# An antibody Fv against a putative nucleic acid-binding protein

The target was a putative nucleic acid-binding protein from Coriobacteriia. The site considered here was mostly helical, with short loops alongside the helices.

Target sequence: MVVMDCSAVIEMCRNTQKGRALRQLLLEGEQVMAPDLLKIELRNVVWKYRRAGHLSEKEASLWIQTALGVVDSFVPSDVNIDEAYAEAVLREHPVYDMLYATLARRHACCLFTLDKRLVTVCQEMGVNCIEEVAL

The binder was an antibody Fv with a heavy chain (HC) and a light chain (LC).

Starting design: VH: EVQLVQSGAEVKKPGSSVKVSCKASGYFLFPSYIHWVRQAPGQGLEWIGYINDELDSLKYAQKFQGRVTLTSDKSTSTAYMELSSLRSEDTAVYYCARLFPLLAALDVWGQGTTVTVSS VL: DIQMTQSPSSLSASVGDRVTITCRASEHIDYFLSWYQQKPGKVPKLLIYNADKLEEGVPSRFSGSGSGTDFTLTISSLQPEDVATYYCQHYWNRTLTFGQGTRLEIK

A model of the two together, with the target as the first chain:
Amino acid sequence: MVVMDCSAVIEMCRNTQKGRALRQLLLEGEQVMAPDLLKIELRNVVWKYRRAGHLSEKEASLWIQTALGVVDSFVPSDVNIDEAYAEAVLREHPVYDMLYATLARRHACCLFTLDKRLVTVCQEMGVNCIEEVAL
Amino acid sequence: EVQLVQSGAEVKKPGSSVKVSCKASGYFLFPSYIHWVRQAPGQGLEWIGYINDELDSLKYAQKFQGRVTLTSDKSTSTAYMELSSLRSEDTAVYYCARLFPLLAALDVWGQGTTVTVSS
Amino acid sequence: DIQMTQSPSSLSASVGDRVTITCRASEHIDYFLSWYQQKPGKVPKLLIYNADKLEEGVPSRFSGSGSGTDFTLTISSLQPEDVATYYCQHYWNRTLTFGQGTRLEIK
């Protein structure tokens, strides 16, 4: 089981070494979990590109459906929001990222993200946080 | 690894048609736009159009409207570009390429297909 | 229709030089601009997307900047293998628009 943030889910759609490695995890049967915040963050990304004229409404809907389909289970933010806030205060890091990090910690699983700052903070928290998967 | 592999070079007479294939191999998680771009000898890149069969979406550059037909075959993961009423100025390398919407960029390119139009 | 104009059309520079190529859009395009490198006899290759994001595998001497209408591709220290034609590209309303290209050569 792994936790993925928005950056990792988007990278899975790319033909990069990182994207291919993440897709291989799915093919090997790895389960993906995320805070329900991901539903909001993904829609905000898609909304920016739709507003910029890069996506039609049909394309935006398909993109959202496909990307969210990568996640096997969404965890309500209320489950760990207080823990995430406490860590955000302690480490001076945004609550949004701490929702992902504390969720991974609660399940003793890896967090995948392309955000190097989040990787660094996770090391301080003792969370296994990786920006790429070795093939 | 995702790759786009195009059909071989073609030599054609003016007034005829050419059909170039572009086969995708590897795994695509998200349905992709296949764009067609050409480059005449010594010239820049010129957009022809795109197809996305999953969305029933296609568009042609105005210059090619009426002469180009883009199709695809999902069962073989192959896109096709057909250009009719060929002229000598249609002599070019024809590329297929994948556009990823959240990059707004062509991140995967086919190897190109040379089409030569001569008497 | 948005037009993309590159400057200069061609350029000669020495190995180690800082090279700058510009691209101007006829309308405001935010940061939605990409750069491609095409070496002689090769297919084009994506270098930069979203104005300043480096594609995987591209050397760090390449960088992009700009927003709105004026964009720049920079090579901090020119290498012999950077001989190529460089294209900017914009994508809007499912239409691709390319600049006319900039040919880069070594003196």

Numbering runs sequentially along each chain and follows no antibody convention. All structures and binding effects were model predictions, so experiments might show something different. Each mutant was made from the current lead, the best design up to that point, and compared with it.

## HC CDR3 and LC CDR2

The first mutant, with alanine in place of HC Leu103 and aspartate in place of LC Glu56, was predicted to bind worse than the starting design. Neither design could be placed reliably on the target, so no contacts explained the result. Both edits shortened a side chain, but their effects could not be separated. The starting design remained the current lead.

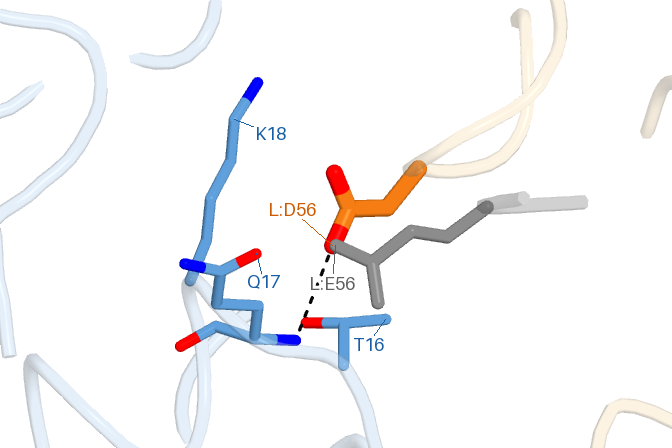
Aspartate (orange) in place of LC Glu56 (gray), with target Thr16, Gln17 and Lys18 in blue. Each close-up shows one of several predicted models, with close polar atoms joined by dashes; some don't hold up in repeat predictions, and the text doesn't count them.

The next edit was glutamate in place of HC Asp107, and the predicted hold on the target was tighter. The binder now had a well-defined placement, in which HC Glu107 formed a salt bridge with target Arg14 and a hydrogen bond to the backbone of target Asn15. Glutamate carries the same charge as aspartate on a side chain one methylene longer, so reach was the likely advantage. This mutant became the current lead.

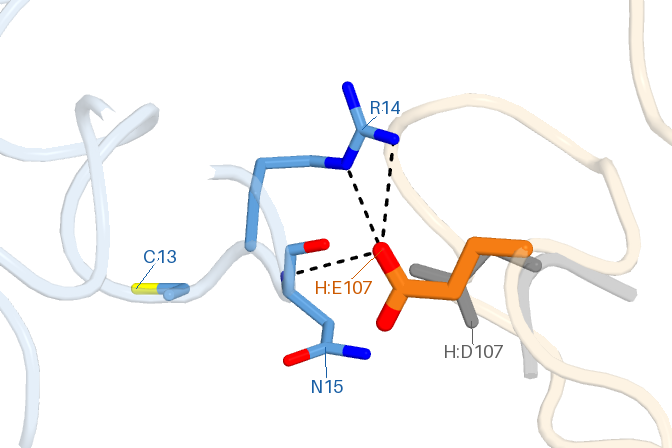
Glutamate in place of HC Asp107, with target Cys13, Arg14 and Asn15.

With glutamate in place of HC Phe100, the modelled interaction lost strength against the current lead. The phenyl ring had rested against target Ile10, Cys13, Arg14 and Trp63, whereas the mutant had no dependable placement. Burying a carboxylate in largely nonpolar surroundings is costly, and the nearby arginine apparently did not compensate. Phenylalanine stayed.

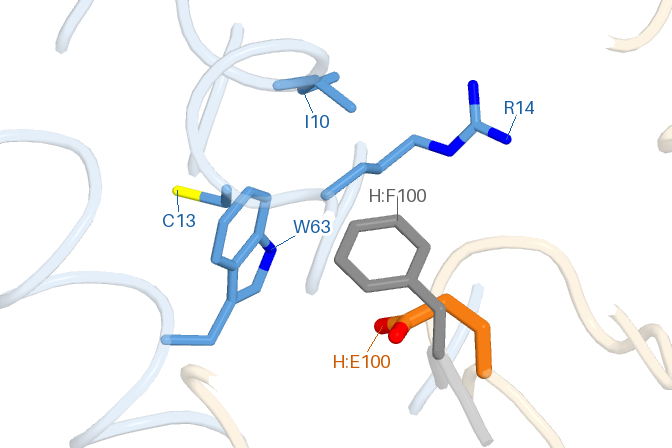
Glutamate in place of HC Phe100, with target Ile10, Cys13, Arg14 and Trp63.

## LC CDR3, HC CDR2 and LC CDR1

Given lysine in place of LC Arg94, the model expected essentially unaltered binding. The arginine's backbone had been hydrogen-bonded to that of target Gly53. Lysine instead made a salt bridge with target Glu59, while HC Phe30 lost contact with target Ala67. These gains and losses may have cancelled, and the edit was not kept.

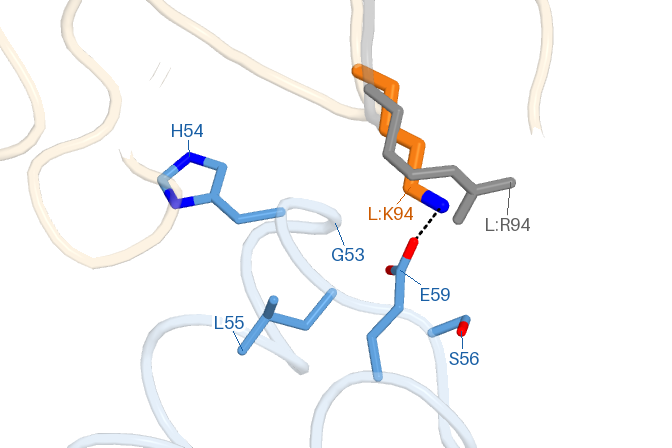
Lysine in place of LC Arg94, with target Gly53, His54, Leu55, Ser56 and Glu59.

Carrying aspartate in place of LC Asn93, the binder was about unchanged in predicted binding. Both residues made the same backbone-to-backbone hydrogen bond with target Gly53, which probably explained why the side chain mattered little. A new contact between HC Leu102 and target Ile10 brought no evident benefit, and the current lead stood.

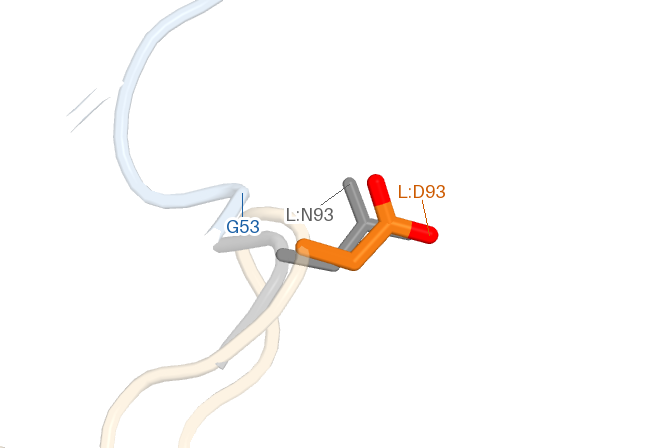
Aspartate in place of LC Asn93, with target Gly53.

A mutant with tyrosine in place of HC Ser57 and aspartate in place of HC Glu107 was judged by the model to bind worse than the current lead. The serine had only grazed target Glu59, while the glutamate had engaged target Arg14 and Asn15. The mutant's position on the target was uncertain. Undoing the earlier glutamate edit could have been enough to explain this, so the tyrosine's own effect remained unknown. Neither edit went forward.

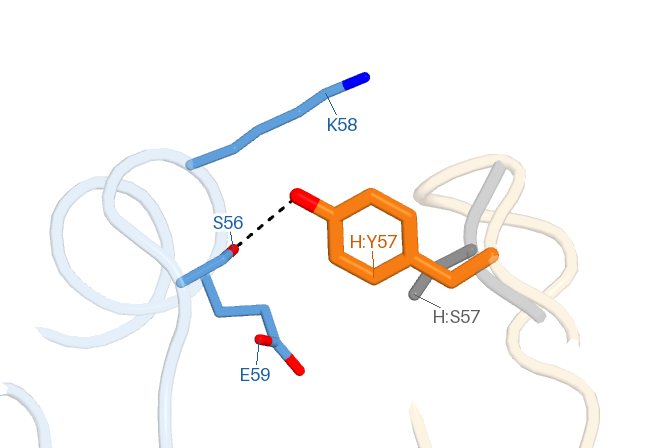
Tyrosine in place of HC Ser57, with target Ser56, Lys58 and Glu59.

Glutamate in place of LC Tyr31 left the computed hold neither clearly tighter nor looser. The tyrosine had made no lasting contact with the target. Glutamate formed a salt bridge with target Lys48, but the backbone hydrogen bond between LC Arg94 and target Gly53 disappeared. That loss may have offset the bridge, and exposed ion pairs often add little because water already solvates their charges well. The edit was set aside.

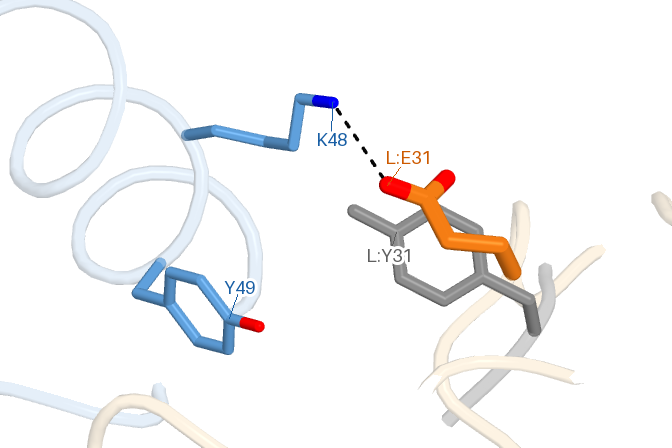
Glutamate in place of LC Tyr31, with target Lys48 and Tyr49.

## HC CDR1 and CDR3

With glutamine in place of HC Phe30 and phenylalanine in place of HC Leu103, the predicted interaction gained greatly in strength. HC Phe30 had lain against target Cys13, Trp63, Thr66 and Ala67. Glutamine kept all but the alanine contact and added a hydrogen bond to the backbone of target Trp63. At HC position 103, leucine had touched only target Arg14, while phenylalanine also reached target Tyr49.

The surrounding interface shifted too. HC Tyr27 gained a hydrogen bond from its backbone to target Arg23 and a contact with target Leu27, and HC Leu29 met target Val70. Meanwhile, HC Pro101 parted from target Trp63, and hydrogen bonds were lost from the HC Leu102 backbone to target Tyr49 and from the LC Tyr91 backbone to target His54. The amide, the broader ring and the rearrangement could all have contributed, so neither edit could take the credit alone. Both were carried forward in the current lead.

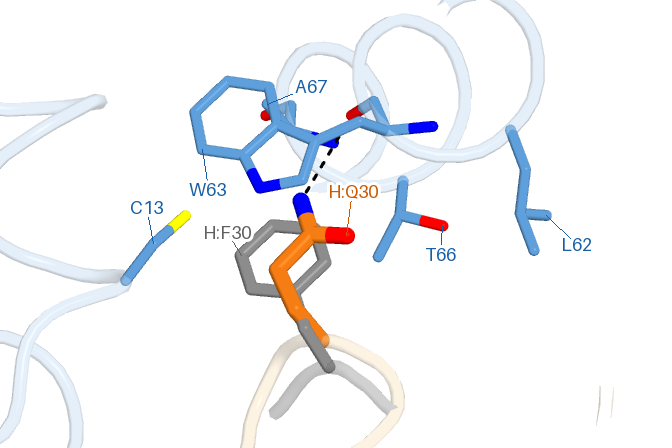
Glutamine in place of HC Phe30, with target Cys13, Leu62, Trp63, Thr66 and Ala67.

## Around the target's Arg14 loop

Given tyrosine in place of LC Glu55, the model expected sharply diminished binding. Like HC Glu107, this glutamate had formed a salt bridge with target Arg14. The mutant could not be positioned with confidence. A neutral, bulky ring cannot supply that ion pair, which probably accounted for the loss. Glutamate was retained.

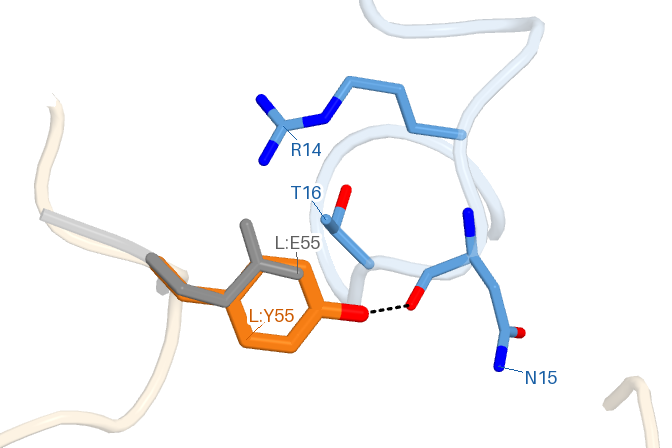
Tyrosine in place of LC Glu55, with target Arg14, Asn15 and Thr16.

Carrying arginine in place of HC Phe100, the binder was severely impaired in predicted binding. Where phenylalanine had fitted against target Ile10, Cys13, Arg14 and Trp63, arginine yielded no convincing complex. With both charges now disfavored, the patch seemed to prefer an uncharged, hydrophobic partner, and repulsion from target Arg14 may have added to this penalty. The edit was dropped.

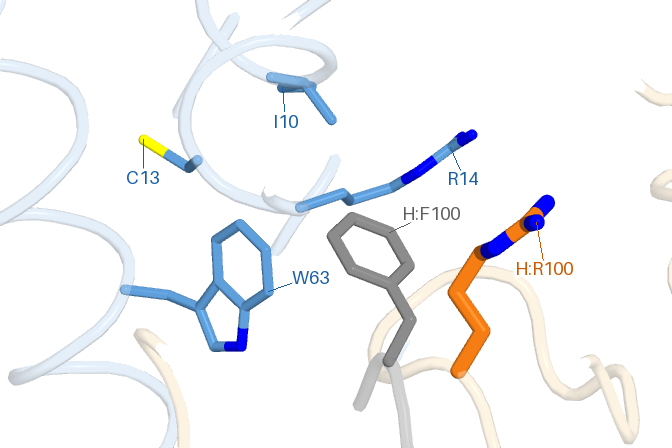
Arginine in place of HC Phe100, with target Ile10, Cys13, Arg14 and Trp63.

The mutant with asparagine in place of LC Glu56 was compared with the current lead, and its computed binding was far worse. The glutamate had sat near the like charge of target Glu11, but it had also leaned on target Thr16 and Gln17 and hydrogen-bonded to the backbone of Gln17 and Lys18. No reliable placement emerged for the mutant. The backbone bonds probably outweighed the repulsion, and a shorter, neutral side chain may have been unable to sustain them. The earlier aspartate mutant also fitted a need for length, although its second edit clouded that comparison. LC Glu56 stayed.

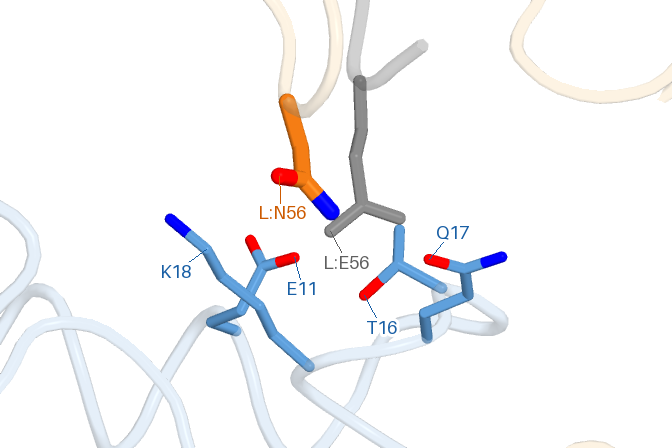
Asparagine in place of LC Glu56, with target Glu11, Thr16, Gln17 and Lys18.

## Around the target's Tyr49

The next edit was tyrosine in place of HC Phe103, and the modelled hold was tighter. Both rings lay against target Arg14 and Tyr49, and no new hydrogen bond appeared for the hydroxyl. Elsewhere, LC Asn93 lost its backbone bond to target Gly53. The contacts therefore did not explain the gain. This mutant became the current lead.

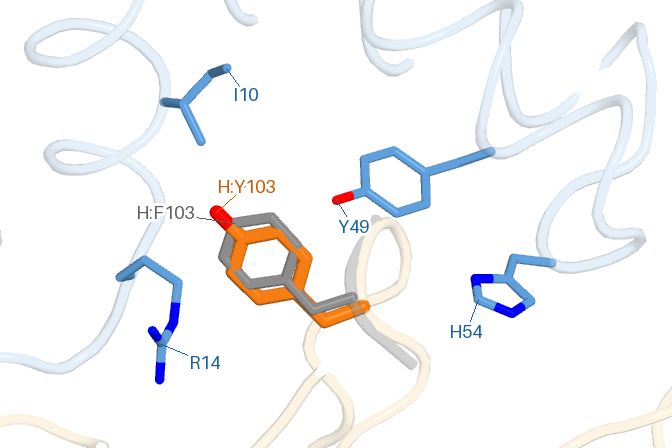
Tyrosine in place of HC Phe103, with target Ile10, Arg14, Tyr49 and His54.

With methionine in place of LC Asn50, the predicted interaction lost a great deal of strength. Asparagine had hydrogen-bonded to target Tyr49, whereas methionine merely rested against it. This suggested that nonpolar contact was a poor substitute for a small polar partner here. The edit was not kept.

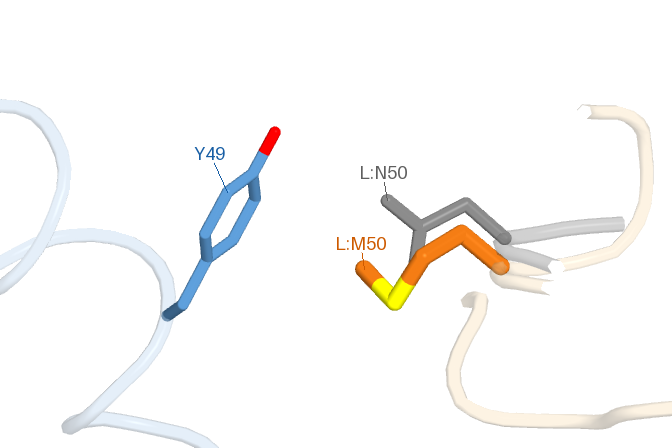
Methionine in place of LC Asn50, with target Tyr49.

Given tyrosine in place of HC Leu55 and tryptophan in place of HC Leu102, the model expected greatly diminished binding. The tyrosine touched target Glu59 and Leu62, as the leucine had. HC Leu102 had nestled against target Tyr49, Leu55 and Trp63. Tryptophan gave up target Leu55 but also reached target Ile10, Leu42, Val45 and Val46, and its backbone kept the hydrogen bond to target His54.

Elsewhere, HC Leu29 met target Cys13, HC Gln30 hydrogen-bonded to target Thr66, and HC Pro101 regained target Trp63. However, HC Tyr27 lost its hydrogen bond to target Arg23 and its contact with target Leu27, and HC Leu29 left target Val70. The added bulk may have displaced HC CDR1, though neither edit was tested alone. Both were discarded.

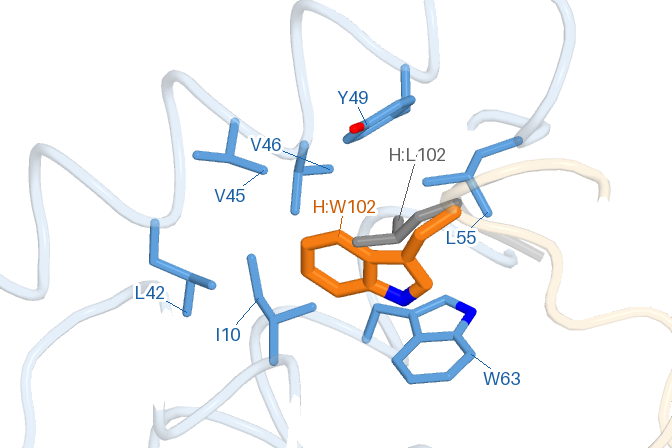
Tryptophan in place of HC Leu102, with target Ile10, Leu42, Val45, Val46, Tyr49, Leu55 and Trp63.

## The whole interface

The best design overall carried glutamine in place of HC Phe30, tyrosine in place of HC Leu103 and glutamate in place of HC Asp107, with the LC unchanged. It had a confidently modelled interface and was predicted to bind far better than the start.

Final design: VH: EVQLVQSGAEVKKPGSSVKVSCKASGYFLQPSYIHWVRQAPGQGLEWIGYINDELDSLKYAQKFQGRVTLTSDKSTSTAYMELSSLRSEDTAVYYCARLFPLYAALEVWGQGTTVTVSS VL: DIQMTQSPSSLSASVGDRVTITCRASEHIDYFLSWYQQKPGKVPKLLIYNADKLEEGVPSRFSGSGSGTDFTLTISSLQPEDVATYYCQHYWNRTLTFGQGTRLEIK

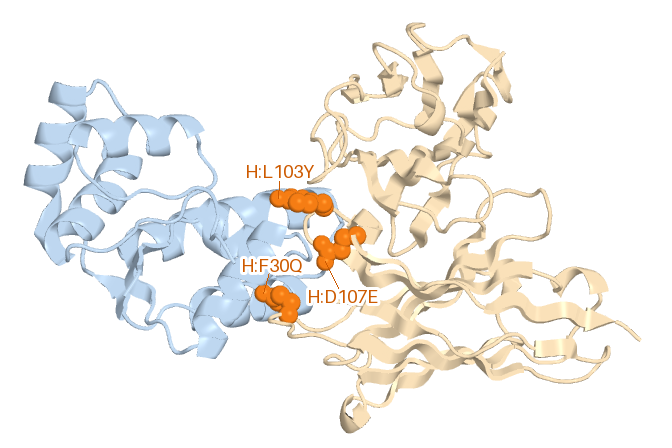
The final complex, with the target pale blue, the binder pale orange and side chains that differ from the start as orange spheres.

The predictions favored a binder that met the target's Arg14 loop with glutamates: HC Glu107 and LC Glu55 for the arginine itself, and LC Glu56 for the backbone just beyond. They also favored a hydrophobic ring at HC position 100, an aromatic residue at HC position 103 spanning target Arg14 and Tyr49, preferably tyrosine, and a small hydrogen-bonding side chain at LC position 50. Glutamine at HC position 30 and leucine at HC position 102 appeared to suit the surface around target Trp63, although that evidence came only from paired edits.

The predictions argued against putting a charge at HC position 100, shortening or neutralizing those glutamates, trading the hydrogen bond to target Tyr49 for nonpolar contact, and enlarging HC positions 55 and 102 together. New salt bridges from LC positions 31 and 94 brought no clear predicted gain, so a contact's location and its cost elsewhere seemed to matter more than its mere presence.